A binder for this site on the DUF6878 domain-containing protein from Rhodobacterales faces a mixed chemical problem. Helices present aromatic and aliphatic side chains among charged ones, while the neighbouring loops and strands expose carboxylates and backbone groups. Covering the nonpolar surface therefore risks stripping water from polar groups that then need new partners.

The target sequence is: MTNPQIDYAALAAEWRAERETSLKASREALVAQLRTLGISEVTAEYEGYGDSGNVEDVTVQPVEVKLPEALATEVGDFAWSLAYHHHPGFENNEGGYGTLTWDIAADSITLDHADRFVDCSHSYDEGL

The starting binder is a nanobody (VHH): QVQLVESGGGLVQAGGSLRLSCAASGYIRDIPFLGWFRQAPGKEREGVAAMITLSGRALYADSVKGRFTISRDKGKNTVYLQMDSLKPEDTATYYCAAMREDLGGDLVAQWGQGTQVTVSS

Predicted structure:
Amino acid sequence: MTNPQIDYAALAAEWRAERETSLKASREALVAQLRTLGISEVTAEYEGYGDSGNVEDVTVQPVEVKLPEALATEVGDFAWSLAYHHHPGFENNEGGYGTLTWDIAADSITLDHADRFVDCSHSYDEGL
Amino acid sequence: QVQLVESGGGLVQAGGSLRLSCAASGYIRDIPFLGWFRQAPGKEREGVAAMITLSGRALYADSVKGRFTISRDKGKNTVYLQMDSLKPEDTATYYCAAMREDLGGDLVAQWGQGTQVTVSS
Repeated sequence: MTNPQIDYAALAAEWRAERETSLKASREALVAQLRTLGISEVTAEYEGYGDSGNVEDVTVQPVEVKLPEALATEVGDFAWSLAYHHHPGFENNEGGYGTLTWDIAADSITLDHADRFVDCSHSYDEGL
Repeated sequence: QVQLVESGGGLVQAGGSLRLSCAASGYIRDIPFLGWFRQAPGKEREGVAAMITLSGRALYADSVKGRFTISRDKGKNTVYLQMDSLKPEDTATYYCAAMREDLGGDLVAQWGQGTQVTVSS
């Protein structure tokens, strides 16, 4: 559905730019906080389905470091937002899931992401 | 999933004002845009105003710029459309919409039921 009076493509581009700036700022702030706690790695698992989704677990290395609840929430929100940024709408329909792995010392992130889809299996029967 | 319920429509004389409300419930965190559309009889539904949910940045159709203002109350998950200096050509059914980043095909994820605005001359 298009409307020539509002340039939704320009709005989407502006939103992506604002989101990129926000993600960069969050990443810088989070990596600083995580380093202060002596955390070397963060793992976050996410899943989306049916136009909804969640980050199930945020875990850290070394495992004995206790991540404050507020910081764990911020990391989870960041992980979801980053996954969505790279895979917009992945939570729709059949959905998708993945794992964010964050090397805190190097400030290096990987997303191992999977999108689900429906396929059809065809059969043909004769001489019934 | 997001549910949207509009209110505030009615009959008003030209030059008057109305304020439409859209109560949003459910999971709104992943919805990049909220907006208002309108549809006059015999016409296609057209966008009136849109807002980026994260920043509150708003865009308007040229036909309503300077007269309409979209706003949001984060505490109540409510989006408003303040309509000032109303004209007879603003007569339409107004719909609240939750919109996704993918602005290709069916970009509106959820519509409200609509509220009628009638501007008499």

All structures and binding outcomes here are computational estimates, and none has been measured. Residues are numbered sequentially along each chain, not by an antibody scheme. Each mutant is made from and compared with the baseline, the best design up to that point.

The first mutant carries I52P in CDR2, where the binder's Ile52 rests against Leu11, Glu14 and Trp15 of a target helix. The replacement is predicted to diminish binding and is discarded. The mutant cannot be placed reliably on the target, so its contacts are unknown, but proline may both remove nonpolar surface and distort the loop.

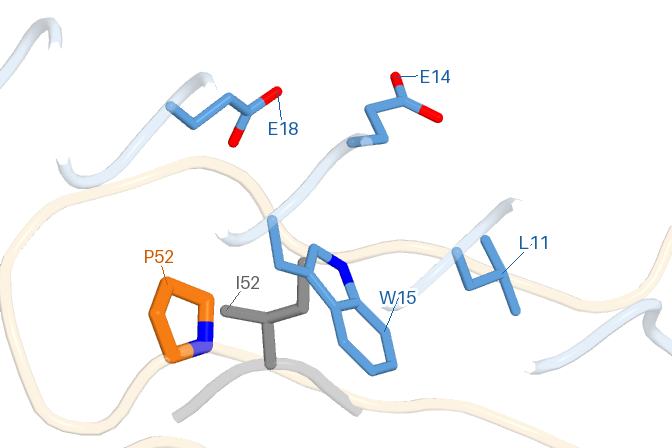
I52P near target Leu11, Glu14, Trp15 and Glu18, with the old side chain in gray, the new one in orange and target residues in blue. The close-ups each come from a single predicted structure, whose polar contacts are dashed; only those that persist from model to model count as bonds in the text.

The next mutant combines R29Y, L59S and E101D. In CDR1, Arg29 pairs with target Asp77 and lies against Trp80, while Leu59 of CDR2 touches target Leu11. In CDR3, Glu101 meets target Trp15 and Pro88 and forms a salt bridge with Arg16. Predicted binding is essentially unchanged, and the baseline stays. No dependable model of the complex emerges, so this is weak evidence that the original contacts are dispensable.

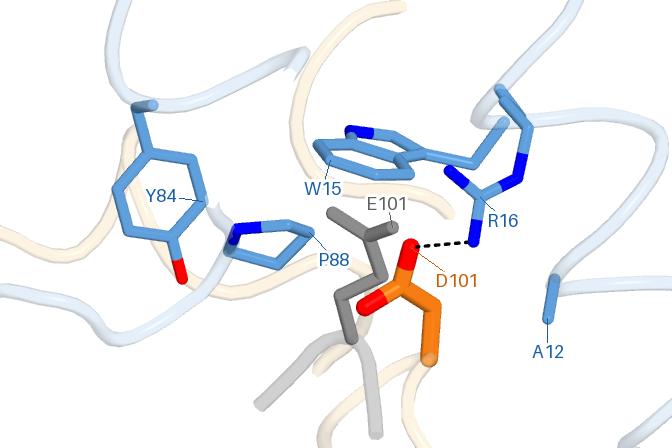
E101D with target Ala12, Trp15, Arg16, Tyr84 and Pro88.

R29K is tried with the CDR3 replacements R100L and L103I. The original Arg29 engages target Asp77 and Trp80, Arg100 pairs with target Asp51 and Glu91, and Leu103 touches target Tyr8. The modelled interaction holds level, and the set is not kept. Lys29 retains only the Trp80 contact, Leu100 has no stable partner, and Ile103 moves to target Pro88 and Gly89. Gains elsewhere, including a salt bridge from binder Glu101 to target Arg19, may offset the lost charge pairs.

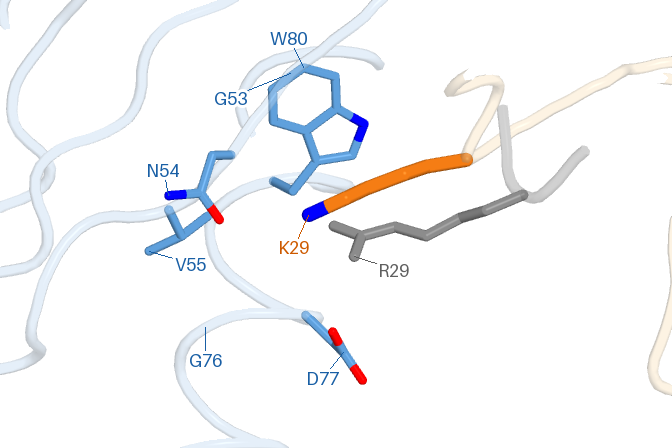
R29K with target Gly53, Asn54, Asp77 and Trp80.

M99W replaces a CDR3 methionine that lies against target Tyr8. It is predicted to boost binding and enters the baseline. Trp99 contacts the same tyrosine, so the gain probably reflects a better fit to an existing partner: a broad, rigid indole offers an aromatic ring more surface than a flexible methionine does.

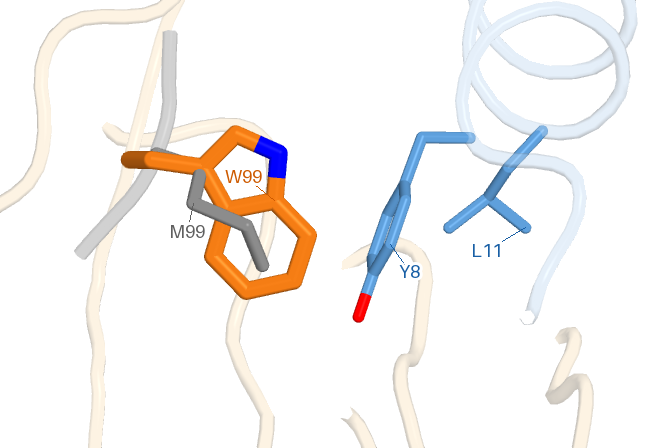
M99W beside target Tyr8 and Leu11.

R29N exchanges the binder arginine that pairs with target Asp77 for a short, neutral amide. Predicted binding stays about the same, and arginine is retained. Asn29 makes no lasting contact, and binder Asp30 loses its hydrogen bond to target Trp80, suggesting that these polar links contribute little in this baseline.

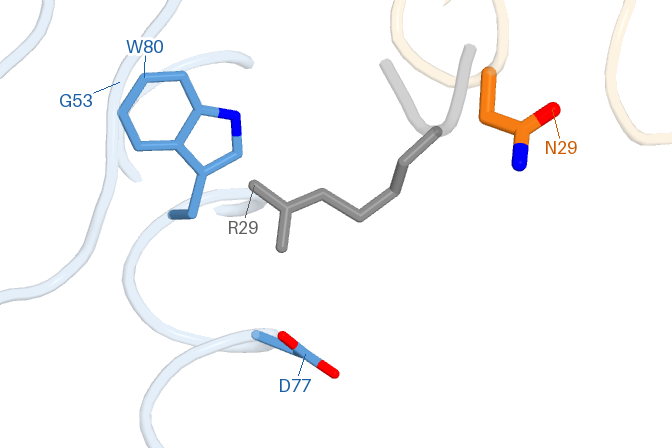
R29N with target Gly53, Asp77 and Trp80.

I52F, R100M and D102S come together. Ile52 contacts target Leu11, Glu14 and Trp15, Arg100 pairs with target Glu91, and Asp102 grazes target Pro88. The modelled interaction gets weaker, and the mutant is dropped. Phe52 reaches target Glu18 but leaves Trp15, binder Phe33 loses target Ala12 and Trp15, and Met100 finds no partner. The larger ring may disturb the fit along the helix, although its effect cannot be separated from the other replacements.

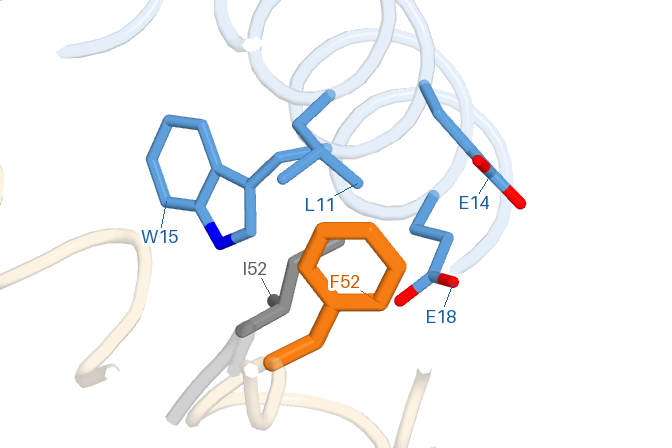
I52F against target Leu11, Glu14, Trp15 and Glu18.

Another mutant carries R29L, D30N and L107I. Arg29 pairs with target Asp77, Asp30 hydrogen-bonds to target Trp80, and Leu107 of CDR3 only brushes target Tyr8. There is no appreciable change in predicted binding, and none is kept. All three new residues lack persistent contacts, and the salt bridge from binder Glu101 to target Arg16 disappears. The contacts do not explain why these losses are tolerated.

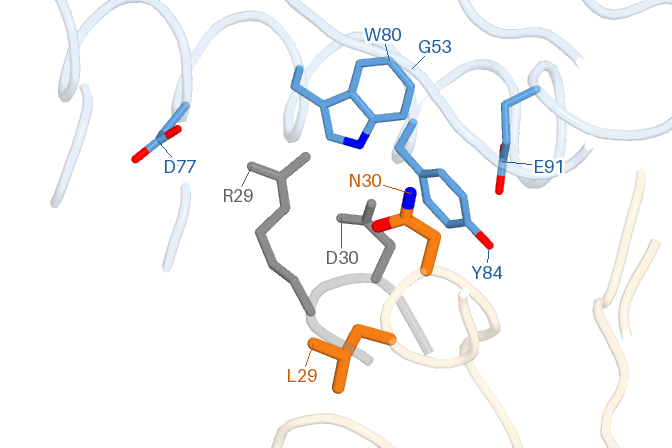
D30N and R29L with target Gly53, Asp77, Trp80, Tyr84 and Glu91.

P32A alters the CDR1 proline that sits on target Trp15. The modelled interaction gets stronger, and Ala32 joins Trp99 in the baseline. Alanine keeps the Trp15 contact, although binder Phe33 loses its own. Binder Ile52 and Leu54 now reach target Glu18, and binder Glu101 pairs with target Arg19. A smaller residue with a freer backbone plausibly lets the surrounding loops settle along the helix.

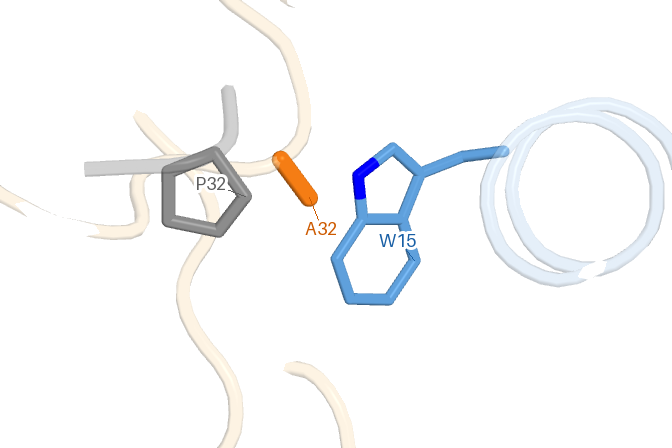
P32A beside target Trp15.

In CDR2, R57K replaces an arginine that lies along target Glu14 and forms a salt bridge with it. Computed binding is much as before, so the baseline stands. Lysine reproduces both interactions, which suggests that either long, positively charged side chain can serve here.

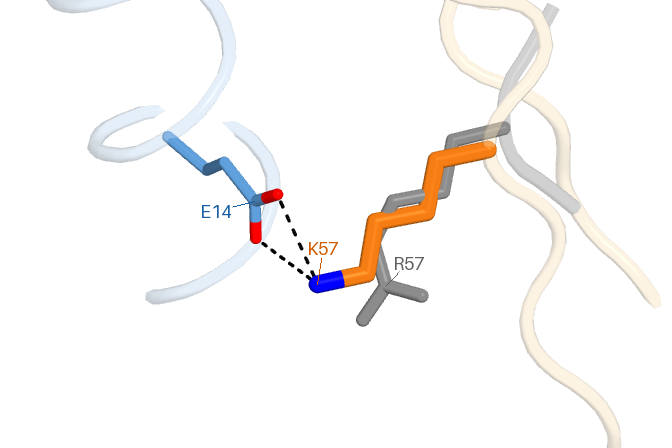
R57K beside target Glu14.

R100T, L103R and D106E all fall in CDR3. In this baseline Arg100 makes only glancing contact with target Tyr84 and Glu91, Leu103 skims the target loop at Pro88, Gly89, Phe90 and Asn92, and Asp106 has no regular partner. The combination is predicted to boost binding, and all three are carried forward.

Arg103 lies over target Gly89 and Phe90, hydrogen-bonds to the backbone of Phe90, Asn92 and Gly95, and forms a salt bridge with Asp115. Elsewhere, binder Tyr27 gains contact with target Tyr84 as binder Glu101 loses a hydrogen bond to it. A guanidinium group suits a site rich in carbonyl and carboxylate oxygens, and neither Thr100 nor Glu106 engages the target consistently. Arg103 is thus the likeliest contributor, but no mutant isolates it.

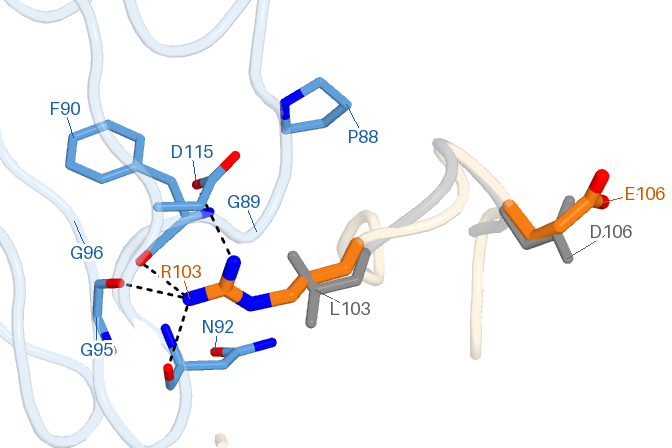
L103R and D106E with target Gly89, Phe90, Asn92, Gly95 and Asp115.

R57K is repeated on the new baseline, where Arg57 still pairs with target Glu14. The modelled interaction is neither stronger nor weaker, and arginine stays. Lysine again preserves the contact and the salt bridge, consistent with charge mattering more than the shape of the head group.

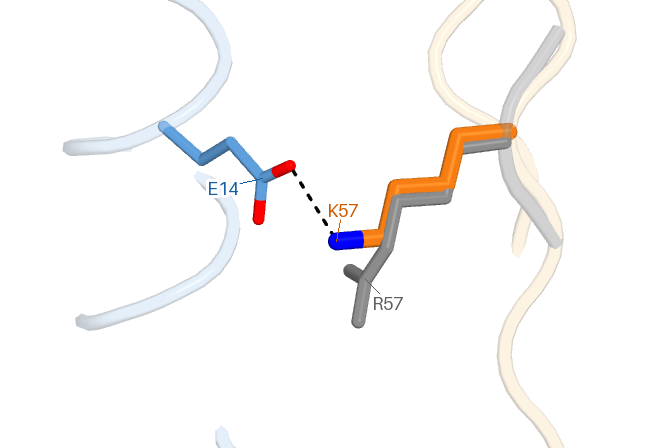
R57K and target Glu14.

F33I replaces a CDR1 ring that covers target Leu11 and Ala12. Predicted binding shows little change, and the replacement is not adopted. Ile33 keeps only Leu11. Small rearrangements may compensate: binder Leu54 trades target Ser22 for Trp15, and new backbone hydrogen bonds involve target Glu18 and Gln5.

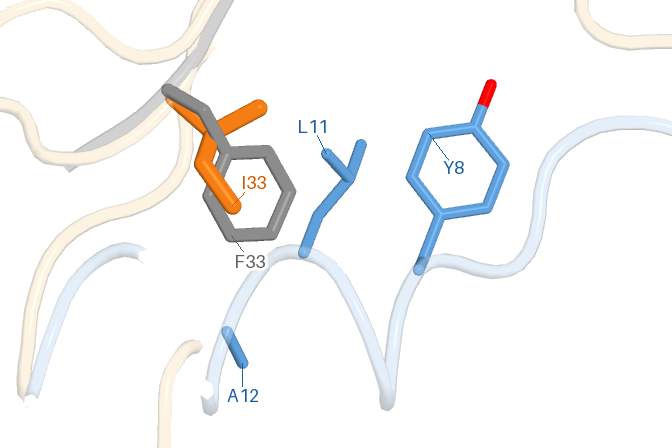
F33I with target Tyr8, Leu11 and Ala12.

I52Y is combined with L54F and D102N. Ile52 now spans target Leu11, Glu14, Trp15 and Glu18, Leu54 continues along the helix over Glu18, Arg19 and Ser22, and binder Asp102 lightly touches target Pro88 and Gly89. The modelled interaction gets much weaker, and the mutant is rejected. Tyr52 loses Glu14, Phe54 holds only Arg19, and Asn102 remains marginal. Binder Arg57 also separates from target Glu14, and binder Asp30 approaches the like charge of target Glu91. Two bulky rings in CDR2 probably shift the binder on the helix, though the individual effects are unresolved.

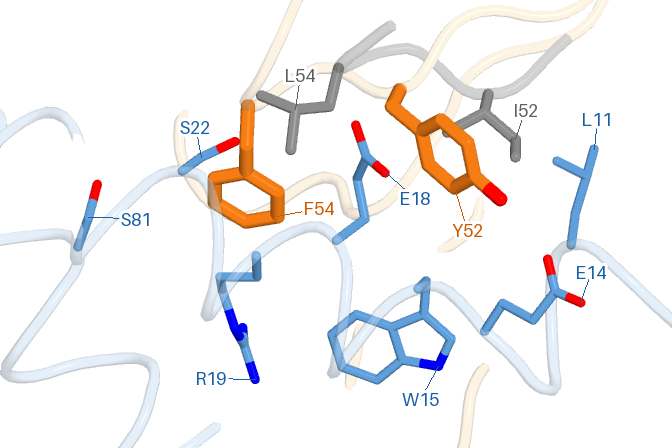
I52Y and L54F along target Leu11, Glu14, Trp15, Glu18, Arg19 and Ser22.

I28T accompanies F33I and R57K in the following mutant. Ile28 of CDR1 has no settled contact, Phe33 covers target Leu11 and Ala12, and Arg57 pairs with target Glu14. Binding is predicted to be comparable, leaving the baseline in place. Thr28 remains unengaged, Ile33 keeps Leu11 and Lys57 keeps Glu14, in line with the single replacements at the latter two positions.

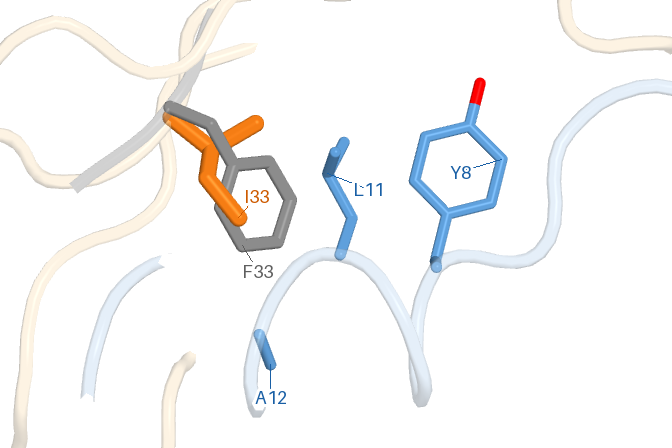
F33I near target Tyr8, Leu11 and Ala12.

I28T and R57K are then paired with T53A in CDR2. Of the original residues, only Arg57 consistently meets the target, at Glu14. The modelled interaction stays similar, and nothing is carried forward. Lys57 maintains the salt bridge, while Thr28 and Ala53 gain no partners. Binder Leu54 loses target Arg19 and Ser22 without evident cost, so those contacts may be secondary.

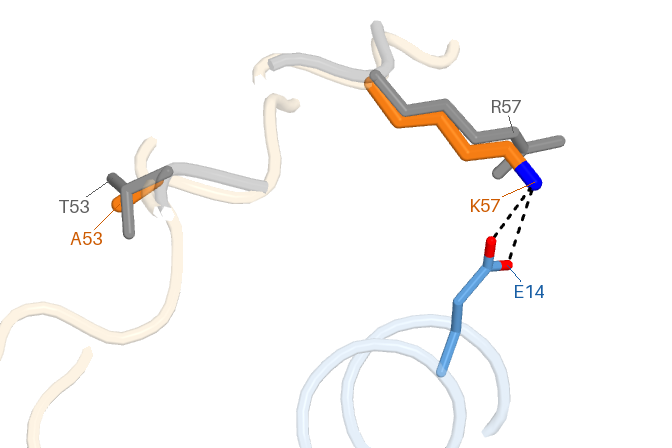
R57K and T53A with target Glu14.

I52T puts a smaller, polar side chain where isoleucine contacts target Leu11, Glu14, Trp15 and Glu18. This is predicted to diminish binding, and Ile52 is retained. Thr52 only grazes Leu11 and Glu18. Because threonine shares the branching of isoleucine, the loss probably reflects its shorter reach and reduced nonpolar surface.

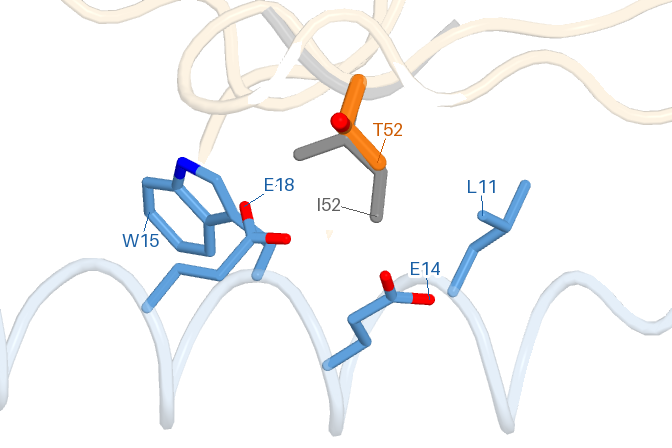
I52T with target Leu11, Glu14, Trp15 and Glu18.

R29Y is tested alone. In this baseline Arg29 pairs with target Asp77, lies on Trp80 and hydrogen-bonds to the backbone of Gly53. The modelled interaction gets weaker, so arginine stays. Tyr29 finds no stable partner, and binder Tyr27 loses target Tyr84. Earlier mutants at position 29, including one with tyrosine, are neutral, so the arginine may matter only once CDR1 is seated as it is here.

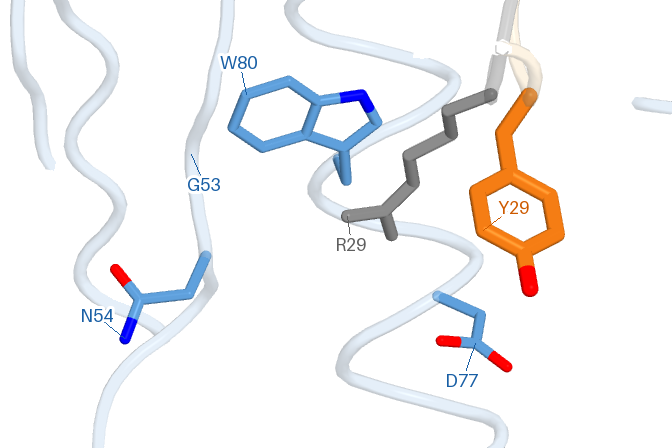
R29Y with target Gly53, Asn54, Asp77 and Trp80.

L34Y in CDR1 is combined with T53A and R57K. Leu34 and Thr53 lack sustained target contacts, whereas Arg57 pairs with target Glu14. Predicted binding is effectively unaltered, and the baseline is kept. Tyr34 and Ala53 remain unengaged, and Lys57 preserves the charge pair. Binder Tyr27 and Leu54 lose some contacts, perhaps balanced by a restored backbone hydrogen bond between binder Glu101 and target Tyr84.

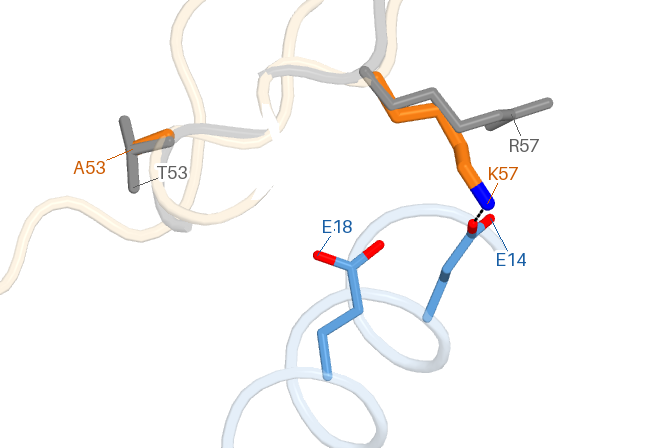
R57K and T53A with target Glu14 and Glu18.

The best design overall carries P32A, M99W, R100T, L103R and D106E. Its modelled interaction is much stronger than that of the starting nanobody, although confidence in the predicted interface is only moderate.

Its sequence is: QVQLVESGGGLVQAGGSLRLSCAASGYIRDIAFLGWFRQAPGKEREGVAAMITLSGRALYADSVKGRFTISRDKGKNTVYLQMDSLKPEDTATYYCAAWTEDRGGELVAQWGQGTQVTVSS

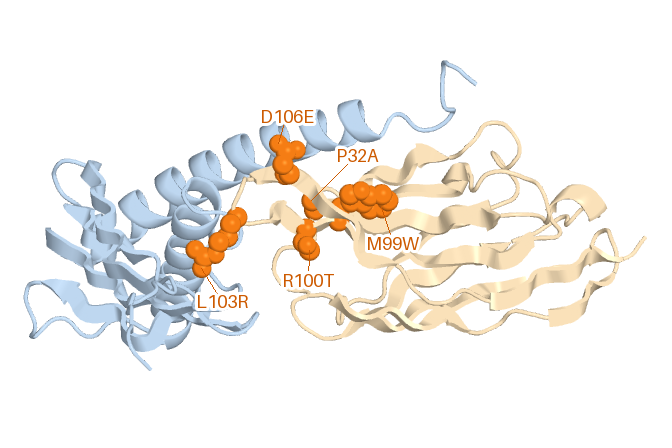
The final complex, with the target in pale blue, the binder in pale orange and side chains that differ from the start as orange spheres.

The predictions favor a binder that fits nonpolar side chains of the appropriate size along the target helix from Tyr8 to Ser22. That means tryptophan at binder position 99 against target Tyr8, alanine at 32 against target Trp15, and isoleucine at 52 among target Leu11, Glu14, Trp15 and Glu18. Position 33 accepts phenylalanine or isoleucine over target Leu11.

Around this patch they favor complementary charges: arginine or lysine at 57 for target Glu14, and arginine at 29 for target Asp77 and Trp80 in the final setting. Binder Glu101 meets target Arg16 and Arg19, though the need for its charge is untested. Arginine at 103, introduced together with Thr100 and Glu106, appears to suit the backbone of the target loop and nearby Asp115.

The predictions argue against proline or threonine at 52 and against tyrosine at 29 in the final design. Aromatic rings at 52 and 54 also appear unfavorable, although they are tested only in combinations. Replacements at positions 28, 34 and 53, which make no lasting contact with the target, bring no predicted gain in the mutants examined.